Biochemist: A tyrosine sits between a glutamate and a leucine on one strand of our target, a thiol-disulfide isomerase-like thioredoxin from Paenibacillus. The binder is a nanobody, numbered sequentially along its chain.

The target is: MSVVELTSIEEIDSFIEINPLSMLYVSQEDCNVCHAIYPKLKTMLKLYPKLALARVNASQVEEITGRFLIFSVPTILIFLDGREYLREGRFVQFEQLKKQLQLLSDEV

The starting nanobody is: DVQLVESGGGLVQPGGSLRLSCAASGRGFSRSIMGWFRQAPGKEREFVVAINWGGETLDAVSLEGRFTISRDNAKNTVYLQINSLRPEDTAVYYCASRGRVYDYLSRLPRPETYWGQGTLVTVSS

A model of the two together, with the target as the first chain:
């Protein structure tokens, strides 16, 4: 599994379209919670090889907030077949996220 | 299901102001993200403003703060105040509600966006 940094709305939309199951991790550089959550998320995602992961810096891609209605960082967005199914914020519950990811992975 | 009815559109002069309303019916208004989008002739629908259930707002960067959203949970209504109107603001303005629905296929709750029919704002030159 490789991690991609996306730097434009066009790249983000293309990423979601190309990958049947995908996750966007939306963060910014001066977000301590973002730095704490990301390593845990990467480790957990090794269990879901069908899921493509990309990172987006909200300060670099300012349009992402309106495109996906993101009010704060970090925000985790999960897409299945181009549609958003799940989003989590800074209080992500990893055990629930695992259950949901397993269900979505079974659809791919 | 959520039903959304926009009102308040019309013809205005440049520099004027207009207040749009969106009456929502159905469950979950107070726990939904409400927003306004617009679509000018020949263009794709674009984001304008949104407000979450806690009252935090999100504005499109390119609109320079001329658009203000507010919500009245007691009346299940959101408002869009448009100031300093310009001819390029001419568009159909859509109210949107983003809630969660149970998806029986995936057996997960997922976000779903409901749209109103739109209200036309025309800014004459």
């Amino acid at each position: 599994m490789s991690v991609v940094e996306l730097t434009s709305i066009e790249e983000i939309d293309s990423f979601i379209e190309i990958n049947p199951l995908s996750m966007l991790y939306v963060s910014q550089e001066d977000c301590n919670v973002c730095h704490a959550i990301y390593p845990k998320l990467k480790t957990m995602l090794k269990l879901y090889p069908k899921l493509a992961l990309a990172r987006v810096n909200a300060s670099q891609v300012e349009e992402i907030t309106g495109r996906f209605l993101i009010f704060s960082v970090p925000t985790i967005l999960i897409f299945l077949d181009g549609r958003e199914y799940l989003r989590e914020g800074r209080f992500v519950q990893f055990e629930q996220l695992k259950k949901q990811l397993q269900l979505l992975s079974d659809e791919v | 299901d959520v039903q959304l009815v926009e009102s308040g559109g019309g013809l205005v002069q440049p520099g004027g102001s207009l207040r749009l309303s969106c009456a929502a019916s159905g469950r979950g208004f107070s726990r939904s993200i409400m927003g306004w989008f617009r679509q000018a002739p020949g263009k794709e629908r674009e984001f304008v403003v949104a407000i979450n259930w806690g009252g935090e707002t999100l504005d499109a960067v390119s609109l320079e703060g001329r658009f203000t959203i507010s919500r009245d949970n007691a009346k299940n209504t959101v408002y869009l105040q448009i100031n300093s109107l310009r001819p390029e603001d001419t568009a159909v303005y859509y109210c949107a509600s983003r809630g969660r629905v149970y998806d029986y296929l995936s057996r997960l709750p997922r976000p779903e966006t409901y749209w109103g029919q739109g209200t036309l704002v025309t800014v004459s030159s």

Structural biologist: Every structure and binding effect here is computed rather than measured. Each round compares a substitution with the template, our best design so far. The starting nanobody has no reliable pose on the target.

Biochemist: Imagine the binder differs only by I33V, in CDR1. How does its affinity compare?

Structural biologist: It is predicted to be lower. Valine is one carbon smaller, but neither version docks convincingly, so I can't point to a lost contact.

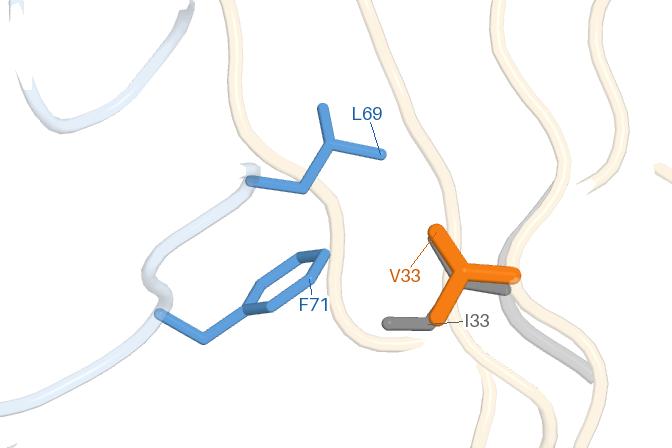
Binder I33V near target L69 and F71, with the old side chain gray, the new one orange and target residues blue. Each close-up shows one of several predicted models, with close polar atoms joined by dashes; the text follows the consensus of the predictions, so the two can differ.

Biochemist: What does L108V, in CDR3, do to affinity?

Structural biologist: It reduces predicted affinity. The side chain stays hydrophobic but loses reach, and the pose remains uncertain.

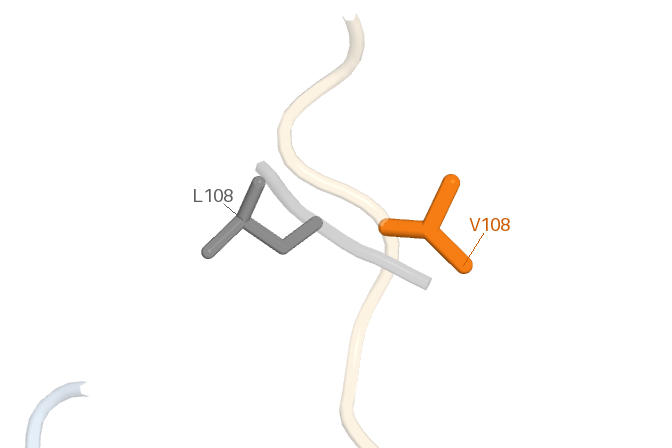
L108V, with the old binder overlaid on the new pose and no target residue close enough to draw.

Biochemist: How does I51Y, in CDR2, fare?

Structural biologist: It is predicted to fare worse. A bulky aromatic replaces a branched aliphatic, with no dependable contacts to explain the result.

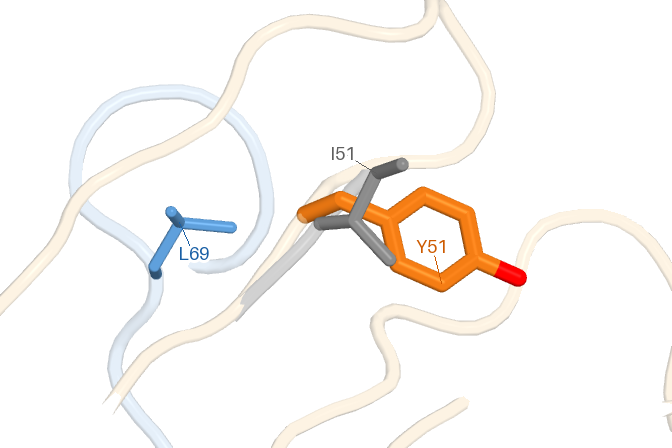
I51Y near target L69, with the old binder overlaid on the new pose.

Biochemist: Is N52G, next door, bad news for binding?

Structural biologist: Yes, by the prediction. Glycine removes the side chain and may loosen CDR2, though without a settled pose that is conjecture.

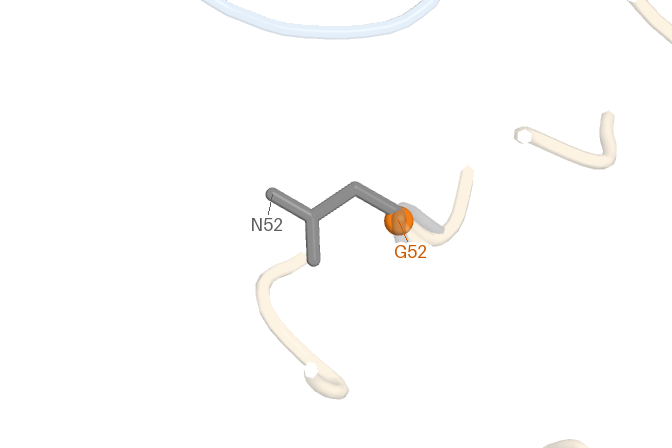
L-asparagine-to-glycine substitution N52G, with the old binder overlaid on the new pose and no target residue within drawing range.

Biochemist: Does L58F, also in CDR2, leave binding unchanged?

Structural biologist: No, predicted binding goes down. The ring offers more hydrophobic surface, yet the binder still finds no clear placement.

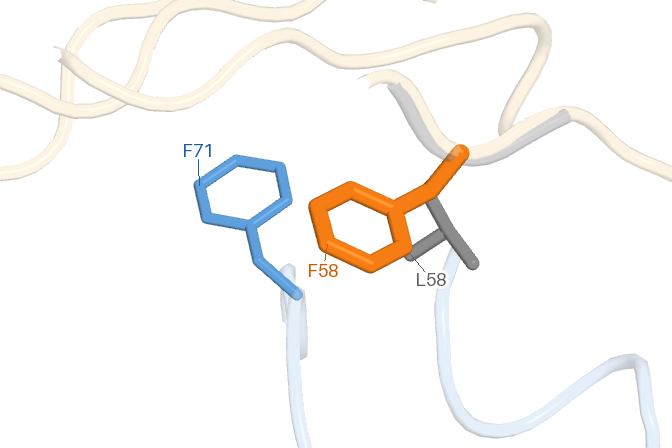
L58F near target F71, with the old binder superimposed on the new pose.

Biochemist: Does R98E, in CDR3, improve complementarity?

Structural biologist: No, modelled binding worsens. The charge flips from positive to negative, but both poses are too uncertain to show which partners matter.

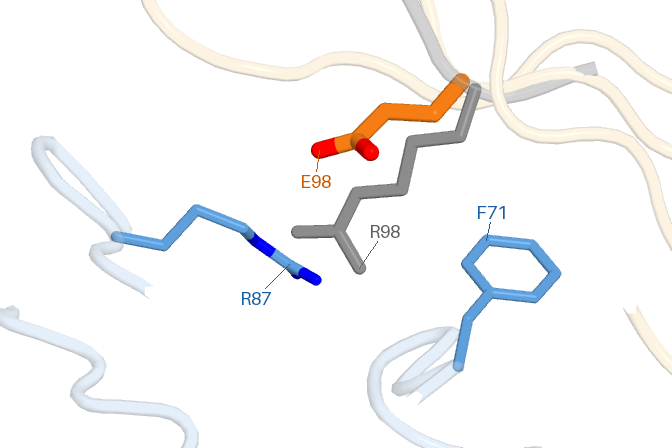
R98E near target F71 and R87, with the old binder superimposed on the new pose.

Biochemist: Suppose the only difference is A50W, in CDR2. How does affinity compare?

Structural biologist: It is predicted to fall below the template's. A methyl becomes the largest side chain available, and docking stays unresolved.

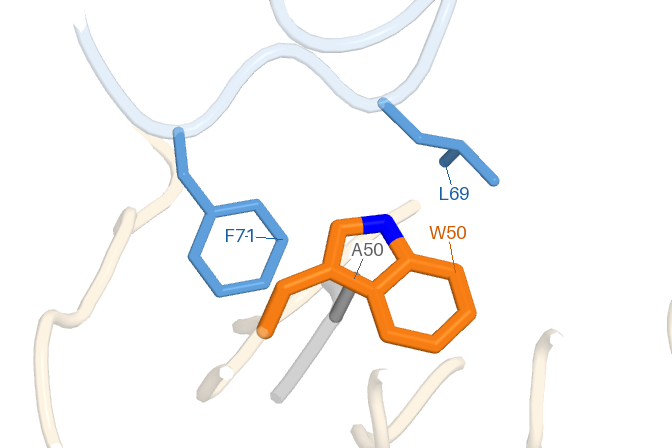
A50W with target L69 and F71.

Biochemist: What does D103E do in CDR3?

Structural biologist: It lowers computed affinity. The charge is kept and extended by one carbon, with no trustworthy interface to say why that hurts.

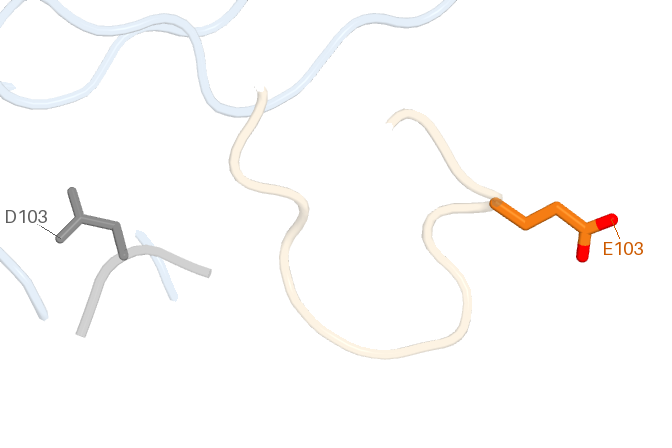
D103E, with the old binder overlaid on the new pose and no target residue near enough to show.

Biochemist: How does A50I fare?

Structural biologist: Worse, in the prediction, again without a credible pose. Both larger residues lose to alanine, so space may be limited there.

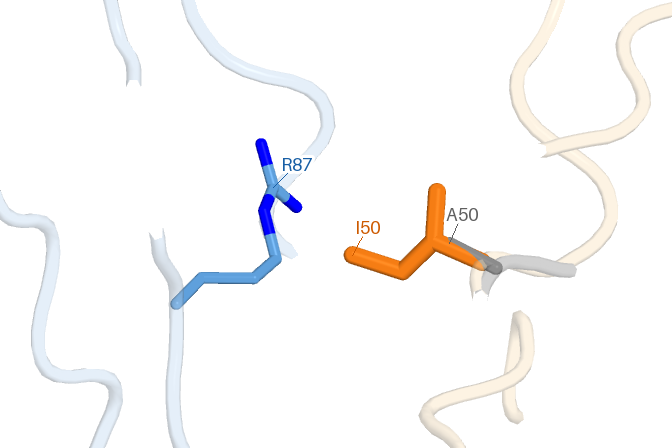
A50I near target R87, with the old binder overlaid on the new pose.

Biochemist: Is T57S, in CDR2, bad news?

Structural biologist: Yes, binding is expected to weaken. Serine keeps the hydroxyl and drops a methyl, but the uncertain docking leaves the cause open.

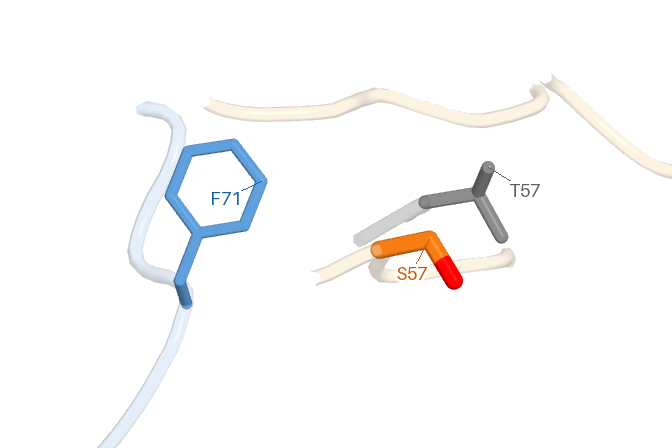
T57S with target F71.

Biochemist: Does I33Y leave binding unchanged?

Structural biologist: No, modelled binding drops, and the pose is still undefined. Isoleucine beats both a smaller and a larger replacement, so the starting sequence remains the template.

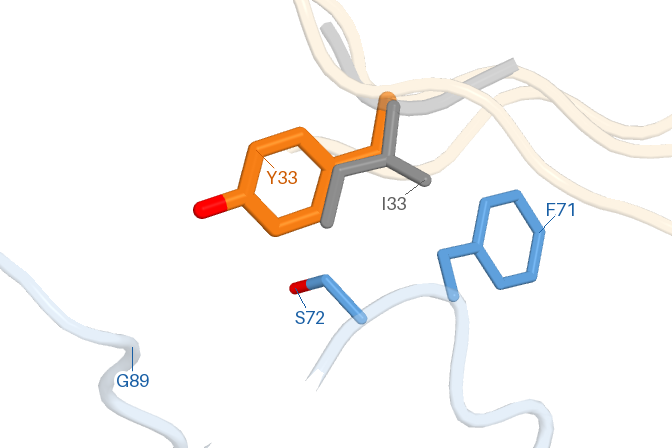
I33Y near target F71, S72 and G89, with the old binder superimposed on the new pose.

Biochemist: Does L105R, in CDR3, improve complementarity?

Structural biologist: Yes, predicted binding improves, and a defined pose emerges. Binder R105 forms salt bridges with target D81, in a loop, and E107, in a helix. Leucine cannot pair with carboxylates, so the long, positive side chain probably helps fix the binder's position. This becomes the template.

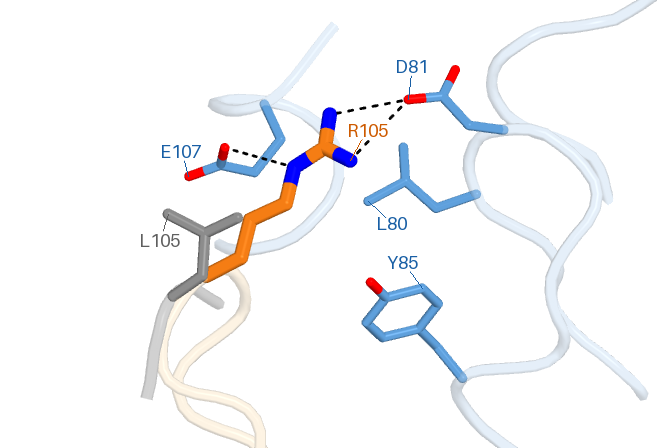
L105R with target L80, D81, Y85 and E107.

Biochemist: Imagine adding P111W, also in CDR3. How does affinity compare?

Structural biologist: It is predicted to be much higher. Proline rests against target E84 and Y85. Tryptophan keeps those contacts, reaches target R87, and makes a backbone-to-backbone hydrogen bond with E84. Unlike proline, it has a backbone NH to donate, and its broad ring can cover more of the strand; both may contribute. Elsewhere, binder I33 now meets target L69, and binder A50 meets target F71. The template becomes L105R+P111W.

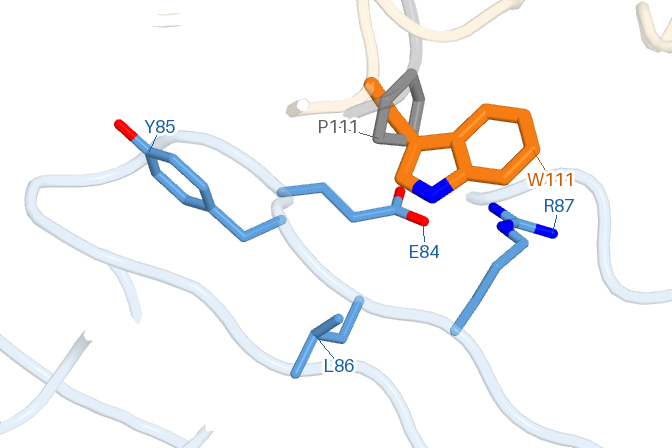
P111W with target E84, Y85, L86 and R87.

Biochemist: What does R98L do to affinity?

Structural biologist: It raises predicted affinity. Arginine lies against target L69 and forms a salt bridge with target E84, but also sits near the like charge of target R87. Leucine keeps only the L69 contact, while binder S106 gains a hydrogen bond to target Y85. I infer that a neutral, hydrophobic side chain suits this mixed-charge spot well enough to outweigh the lost bridge. R98L joins the template.

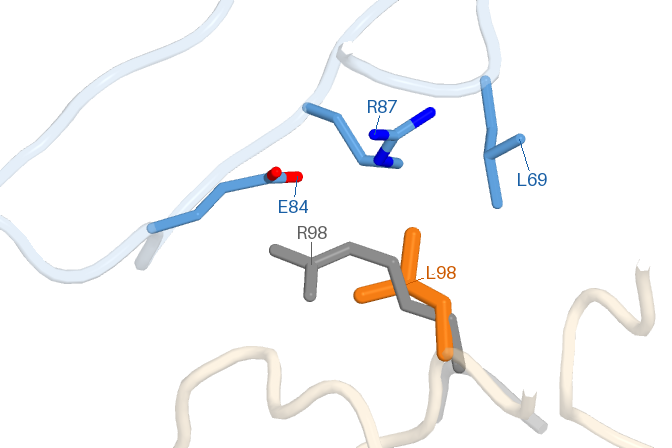
R98L with target L69, E84 and R87.

Biochemist: How does L98S fare?

Structural biologist: Far worse, as modelled. Serine only grazes target L69. Binder D103 and S106 lose their hydrogen bonds to target Y85, and binder R105 loses its bridge to target D81, although binder R107 gains one to target E107. Removing the charge at 98 is apparently not enough; leucine's bulk may also steady CDR3. Leucine stays.

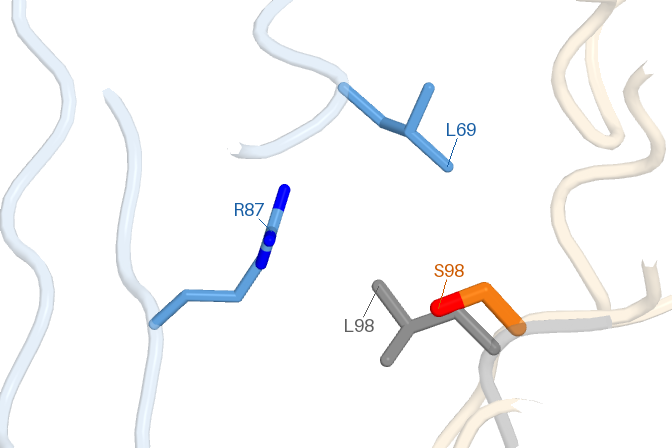
L98S with target L69 and R87.

Biochemist: Is E56T, in CDR2, bad news?

Structural biologist: Yes, predicted binding falls sharply. Either side chain just brushes target F71, but the pose moves. Binder R105 loses its bridge to target D81, and binder S106 loses contact with target E107. The local contact doesn't explain so large an effect.

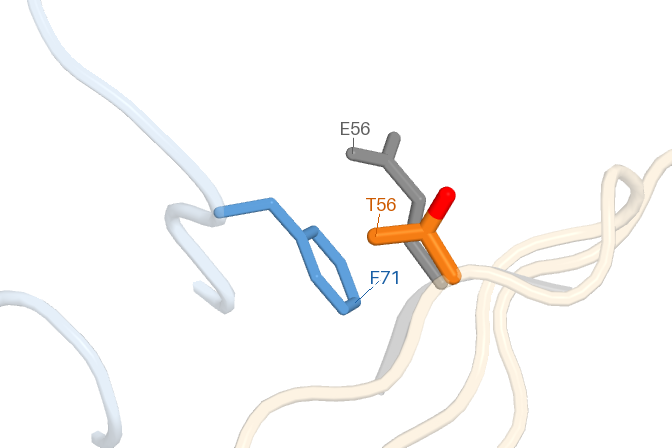
E56T with target F71.

Biochemist: Does E56N leave binding unchanged?

Structural biologist: No, computed binding drops steeply. Asparagine, like glutamate, hardly reaches target F71, yet the bridge from binder R105 to target D81 disappears. Both replacements are shorter and uncharged, so length or charge may matter indirectly. The template keeps E56.

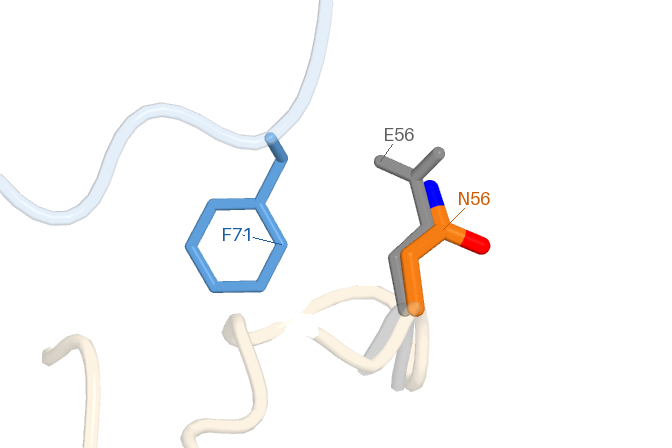
E56N with target F71.

Biochemist: Which design is best overall?

Structural biologist: R98L+L105R+P111W, predicted to bind far better than the start, with a confidently modelled interface.

Its sequence is: DVQLVESGGGLVQPGGSLRLSCAASGRGFSRSIMGWFRQAPGKEREFVVAINWGGETLDAVSLEGRFTISRDNAKNTVYLQINSLRPEDTAVYYCASLGRVYDYRSRLPRWETYWGQGTLVTVSS

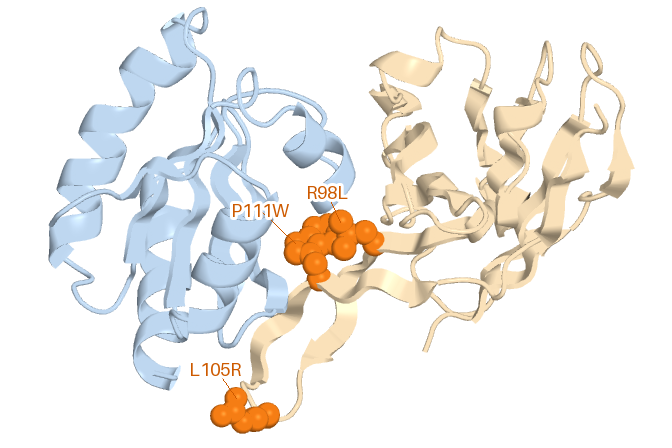
The final complex, with the target pale blue, the binder pale orange and side chains that differ from the start as orange spheres.

Biochemist: So what does this target want from a binder?

Structural biologist: The predictions favor a CDR3 that surrounds target Y85. Binder D103 and S106 hydrogen-bond to it, R100 bonds to its backbone, and L108, R110 and W111 lie against it. They favor a large aromatic at binder 111, covering target E84 through R87 with a backbone bond to E84, and a positive side chain at 105 for target D81. Binder L108 also reaches the target's helical L103 and L104.

Alongside that, the models favor hydrophobic cover for the target loop carrying L69 and F71. Binder I33 and L58 touch both, L98 and framework F47 meet L69, and N52 meets F71. Binder R110 remains near the like charge of target R83, and no round tests it.

The predictions argue against serine or a charged residue at binder 98, and against threonine or asparagine in place of E56. The losses at 33, 50, 51, 52, 57, 58, 103 and 108, and that of R98E, come from designs without a reliable pose, so they are weaker guides. What the models favor most clearly is aromatic bulk on the strand, a positive charge by the acidic loop, and a leucine against target L69.